# A minibinder against NADPH-dependent 7-cyano-7-deazaguanine reductase

The starting design was a 77-residue minibinder that laid one helix and one strand against its target, the NADPH-dependent 7-cyano-7-deazaguanine reductase from Cyanobacteriota. All structures and binding outcomes here were predicted by computer, and none was measured.

Target sequence: MNEPTSRSSLSASNVTPQGAPNADHQYGDRAIHQAATEPLEKWPNPSANPYTIHLEHPEFTSICPRSGYPDFGTIVVDYQPNDWVVELKAFKLYINSFRDRRISHETVTNAICDRLWTELAPVGLRVIGDYTRRGGVKTVITVCKGDGQLFTPYTANTL

Starting design: GLEDYMTPMERVQFFGLQQMEALVEMDPNPKLIVYIKMKGAPPDPSNWVTITRDNYAEQMAELEARFRAQQAAREAQ

The binder's strand paired edge to edge with a target strand, with backbone hydrogen bonds joining binder Ile33, Tyr35 and Lys37 to target Glu56, His54 and Thr52, respectively. Alongside it, the binder's first helix crossed target Trp43, Pro46, Val85, Leu88 and Lys89. In the connecting loop, binder Asp27 and Lys31 formed salt bridges with target Lys92 and Glu59.

## Round 1: Gln18 to Ile, Leu23 to Gly and Ile33 to Tyr

In the binder's first helix, Gln18 had no lasting contact with the target, while Leu23 rested against target Lys89. Binder Ile33 paired with the backbone of target Glu56.

Together, the substitutions reduced predicted binding relative to the starting design, and the variant could not be placed reliably on the target. Glycine may have loosened the helix as well as removing a contact, but no single substitution could be blamed.

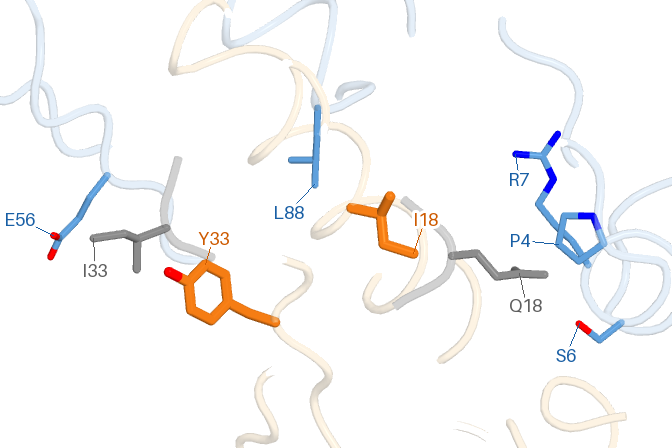
Ile33 to Tyr and Gln18 to Ile, overlaid on the earlier pose near target Glu56 and Leu88, with old side chains gray, new ones orange and target residues blue. These views use one predicted model apiece and draw its polar contacts as dashes; the text counts only contacts that most of the models share.

## Round 2: Tyr35 to Arg

Tyr35, in the middle of the binder's strand, lay against target His54 and shared a backbone hydrogen bond with it.

The arginine variant was predicted to bind worse, and its position on the target was uncertain. A long, flexible, positively charged side chain may have been a poor partner for the histidine ring.

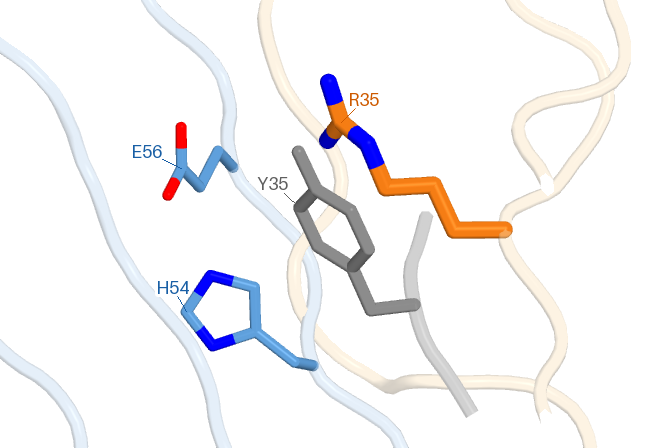
Tyr35 to Arg, overlaid on the earlier pose beside target His54 and Glu56.

## Round 3: Gln19 to Glu

From the binder's first helix, Gln19 touched target Leu88 and hydrogen-bonded to its backbone.

With glutamate, the modelled interaction got weaker, and no dependable arrangement emerged. Glutamate has nearly the shape of glutamine but is charged and cannot donate a hydrogen bond, which suggested that the site suited a neutral amide.

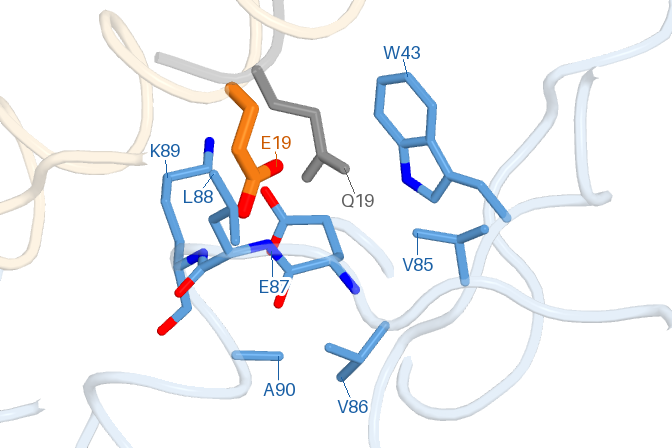
Gln19 to Glu, overlaid on the earlier pose near target Trp43, Glu87 and Leu88.

## Round 4: Ile36 to Thr

Ile36, on the binder's strand, leaned against target Tyr51.

Predicted binding was reduced, leaving the starting design as the best so far. The variant's contacts could not be established. Threonine keeps the branched shape that suits a strand, so the cost probably came from its smaller, more polar side chain.

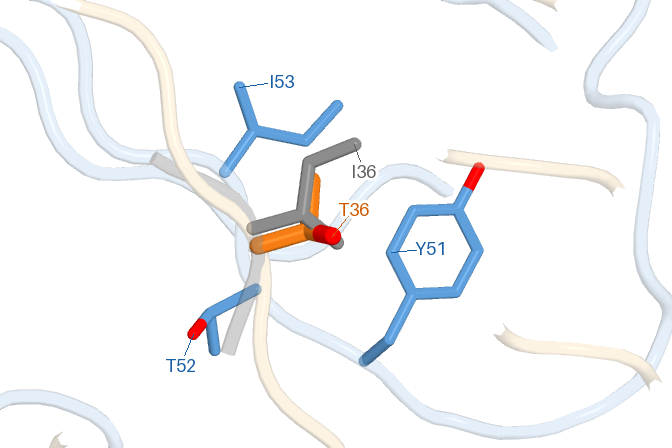
Ile36 to Thr, with target Tyr51, Thr52 and Ile53.

## Round 5: Phe15 to Met

Phe15, in the binder's first helix, covered a hydrophobic patch formed by target Trp43, Pro46 and Val85.

Predicted binding was greatly improved, and this variant became the best design so far. Met15 touched the same residues, while binder Gln19 gained a contact with target Glu87. The flexible methionine probably fitted the patch better than a rigid ring, perhaps letting the next helical turn settle against the target.

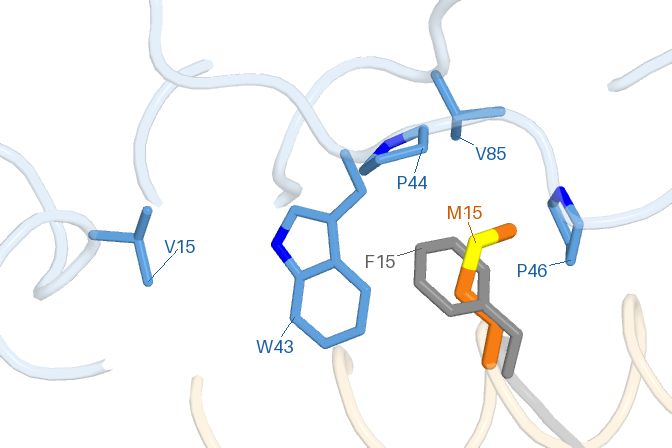
Phe15 to Met, with target Trp43, Pro46 and Val85.

## Round 6: Arg11 to Lys

One helical turn from Met15, binder Arg11 only grazed target Pro46.

The lysine variant was predicted to bind better, and the substitution was carried forward with Met15. Lys11 made fuller contact with Pro46. Since the charge was the same, the likely difference was shape, with a slimmer chain lying more easily against the proline ring.

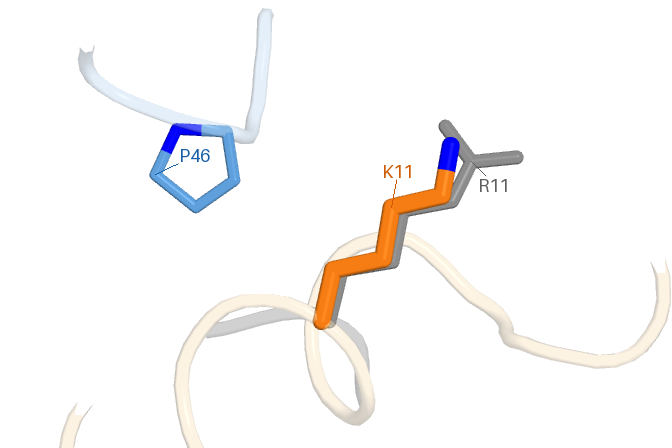
Arg11 to Lys, beside target Pro46.

## Round 7: Met38 to Tyr

At the end of the binder's strand, Met38 brushed target Asn49, Pro50 and Tyr51.

Predicted binding was essentially unchanged, and methionine was retained. Tyr38 made only faint contact with Pro50 and Tyr51, so the ring apparently found little extra surface to cover.

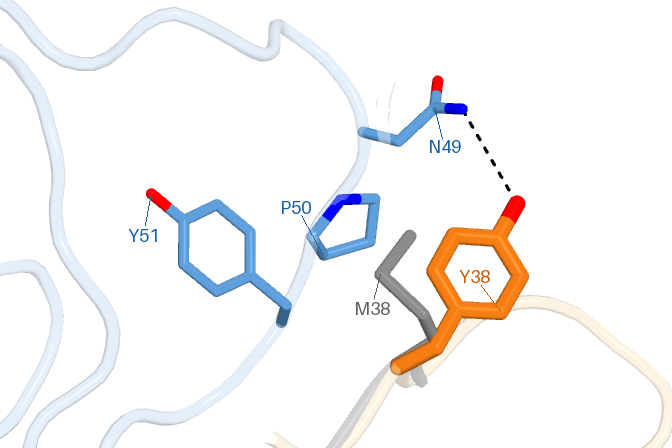
Met38 to Tyr, with target Asn49, Pro50 and Tyr51.

## Round 8: Pro8 to Ile, Lys37 to Arg and Arg53 to Pro

Pro8, early in the binder's first helix, touched target Ser47 and Asn49, and binder Lys37 paired with the backbone of target Thr52. Arg53, in a binder loop, had no consistent target contact.

The modelled interaction got much weaker than in the best design so far, and the binder had no well-defined placement. Removing one proline and adding another may have disturbed its backbone, although these effects could not be separated from that of Arg37.

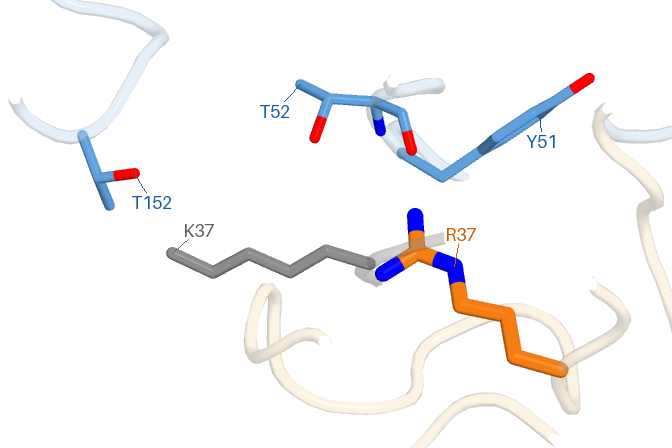
Lys37 to Arg, overlaid on the earlier pose near target Tyr51, Thr52 and Thr152.

## Round 9: Lys31 to Phe

In the best design so far, Lys31 sat in the loop before the binder's strand, against target Pro58 and Glu59.

Phenylalanine left predicted binding about the same and was not adopted. It touched the same residues, and binder Pro30 gained a contact and a backbone hydrogen bond with target Lys92. These additions brought no evident net benefit.

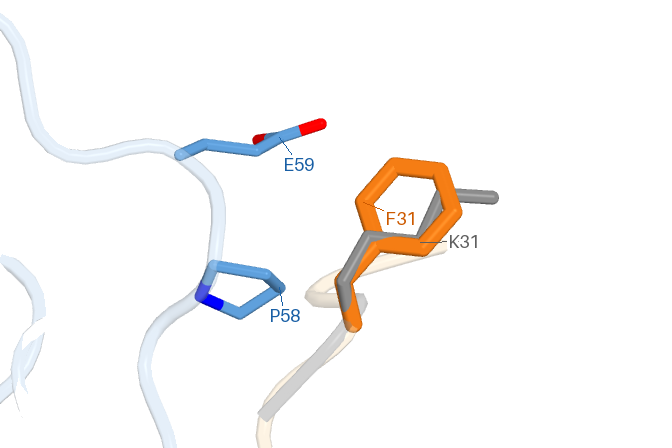
Lys31 to Phe, with target Pro58 and Glu59.

## Round 10: Tyr35 to Leu

Binder Tyr35 still rested on target His54 and paired with its backbone.

The leucine variant was predicted to bind far worse and could not be positioned with any certainty. As a backbone hydrogen bond needs no particular side chain, the result suggested that a forked, wholly nonpolar group fitted poorly beside the histidine.

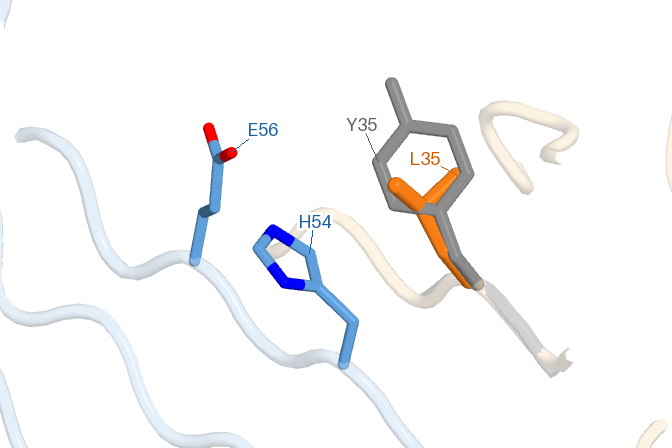
Tyr35 to Leu, with target His54 and Glu56.

## Round 11: Gln19 to Tyr

By this stage, binder Gln19 nestled among target Trp43, Glu87 and Leu88, hydrogen-bonding to Trp43 and to the Leu88 backbone.

Predicted binding was sharply reduced. Tyr19 still touched Trp43 and Leu88 but lost the hydrogen bonds and the Glu87 contact. Binder Met20 gained a contact with target Leu88, and binder Lys31 a salt bridge with target Glu59, without making up the difference. As with glutamate, losing the amide was the likely cause.

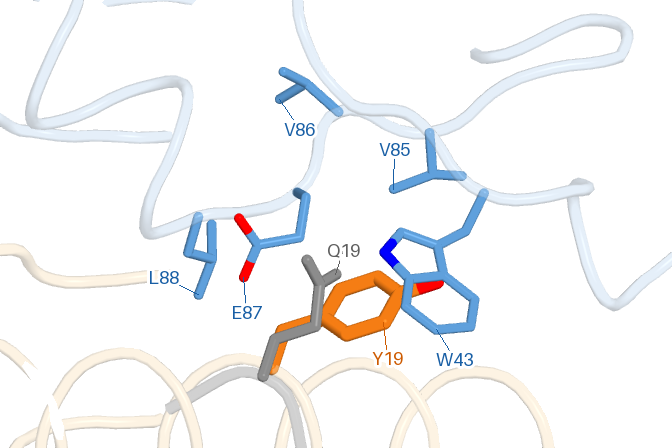
Gln19 to Tyr, with target Trp43, Glu87 and Leu88.

## Round 12: Pro43 to Asp, Asn47 to Ser and Phe67 to Val

Binder Pro43 and Asn47 lay in a loop, and Phe67 in the second helix. None had a persistent target contact in the best design so far.

The modelled interaction got stronger, and all three substitutions were carried forward. Asp43 reached target Thr152, while Ser47 and Val67 stayed out of the interface. That contact may have helped, but so might changes within the binder, and no substitution was tested alone.

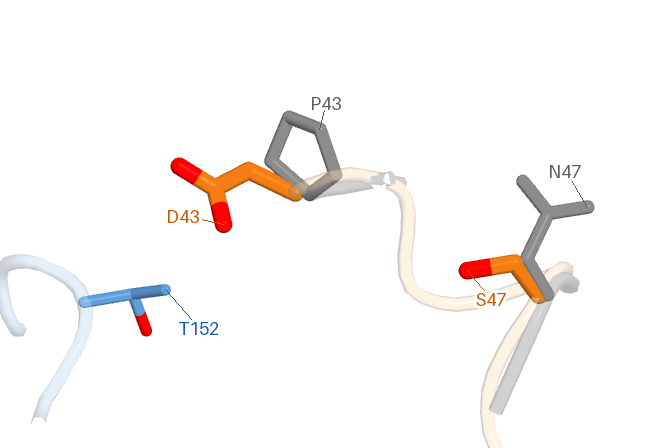
Pro43 to Asp and Asn47 to Ser, with target Thr152.

## Round 13: Ile36 to Pro

Binder Ile36 now made only light contact with target Tyr51 and Thr52, between two residues that paired with the target backbone.

Proline greatly reduced predicted binding. It skimmed target Thr52 and Ile53, and binder Asp43 lost its contact with target Thr152. Proline lacks a backbone amide hydrogen and probably distorted the strand, besides giving up hydrophobic bulk as threonine had.

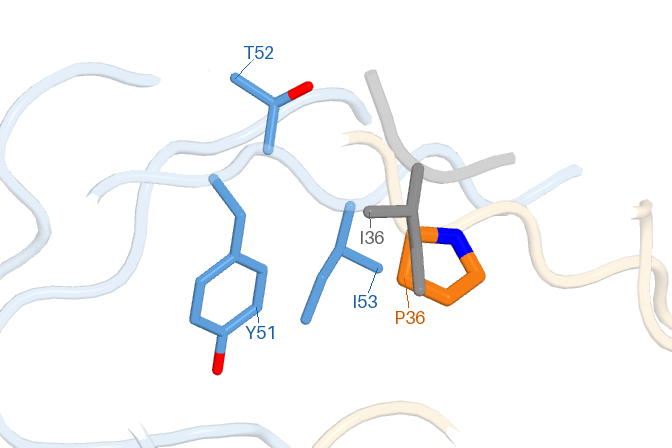
Ile36 to Pro, with target Tyr51, Thr52 and Ile53.

## Round 14: Leu32 to Asn

Just before the binder's strand, Leu32 was tucked against target His57, Leu88 and Phe91.

Predicted binding was little changed, so leucine stayed. Asn32 formed hydrogen bonds with target His57, Lys92 and the Glu56 backbone. Binder Gln19 gained a hydrogen bond to the backbone of target Val86, while binder Asp27 lost its close packing with Lys92. Polar contacts appeared to offset the lost hydrophobic ones.

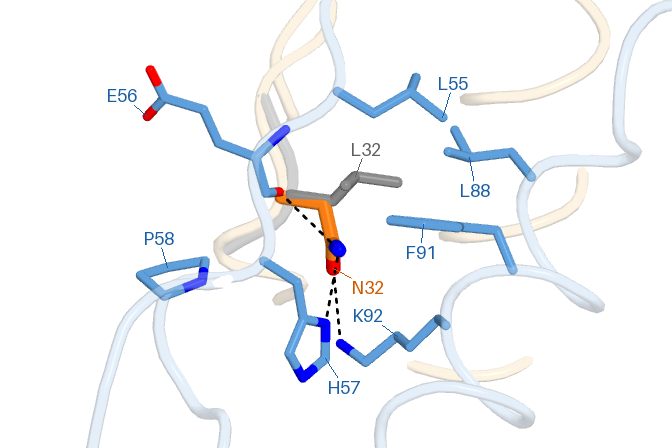
Leu32 to Asn, with target Glu56, His57, Leu88, Phe91 and Lys92.

## Round 15: Lys31 to Phe

This substitution recurred on the design carrying Asp43, Ser47 and Val67, where binder Lys31 still touched target Pro58 and Glu59.

The variant was predicted to bind worse. Phe31 kept both contacts, but the gains at binder Pro30 seen in round 9 did not recur. The contacts did not explain the loss itself.

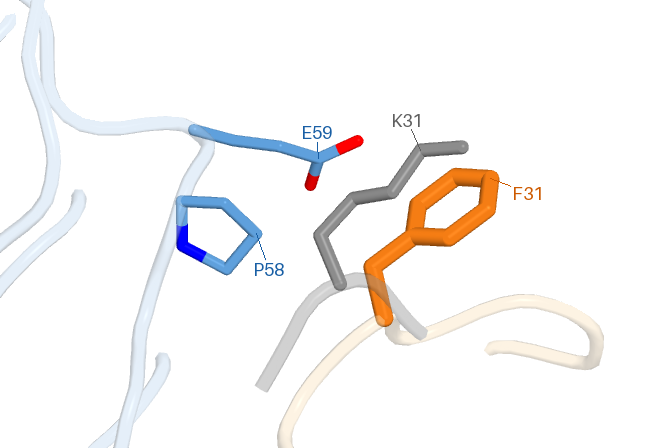
Lys31 to Phe, beside target Pro58 and Glu59.

## Round 16: Tyr35 to Asn

On the binder's strand, Tyr35 retained its contact and backbone hydrogen bond with target His54.

Predicted binding held about level, and the substitution was not kept. Asn35 preserved both interactions, although binder Asp43 no longer touched target Thr152. Like tyrosine, and unlike arginine or leucine, asparagine offers a flat, uncharged group with polar character, which may have suited the histidine.

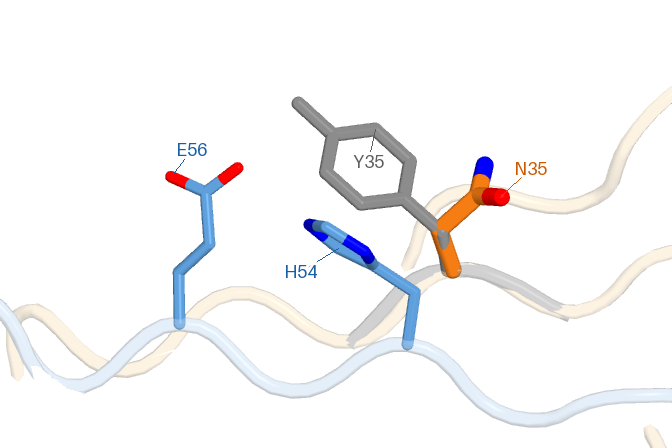
Tyr35 to Asn, with target His54 and Glu56.

## The final design and what the target wants

The best design overall came from round 12 and was predicted to bind far better than the start, with a confidently modelled interface. It carried Arg11 to Lys, Phe15 to Met, Pro43 to Asp, Asn47 to Ser and Phe67 to Val.

Final design: GLEDYMTPMEKVQFMGLQQMEALVEMDPNPKLIVYIKMKGAPDDPSSWVTITRDNYAEQMAELEARVRAQQAAREAQ

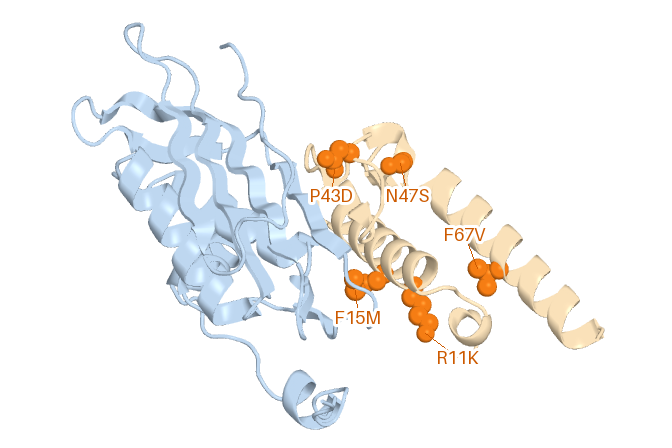
The final complex, with the target pale blue, the binder pale orange and the side chains that differ from the start as orange spheres.

On the binder's helix, the predictions favored flexible methionine over phenylalanine at position 15, against target Trp43, Pro46 and Val85. They also favored glutamine at 19, hydrogen-bonded to target Trp43 and the Leu88 backbone. Lysine was preferred to arginine at 11, although its contact with target Pro46 was not a steady feature of the final complex.

Along target Thr52 to Glu56, the predictions favored an intact paired binder strand, with hydrophobic isoleucine at 36 and a flat, neutral side chain, tyrosine or asparagine, at 35. Binder positions 32 and 38 each tolerated a different chemistry, whereas phenylalanine at 31 was neutral at best. The predictions argued against glutamate or tyrosine at 19, arginine or leucine at 35, and threonine or especially proline at 36.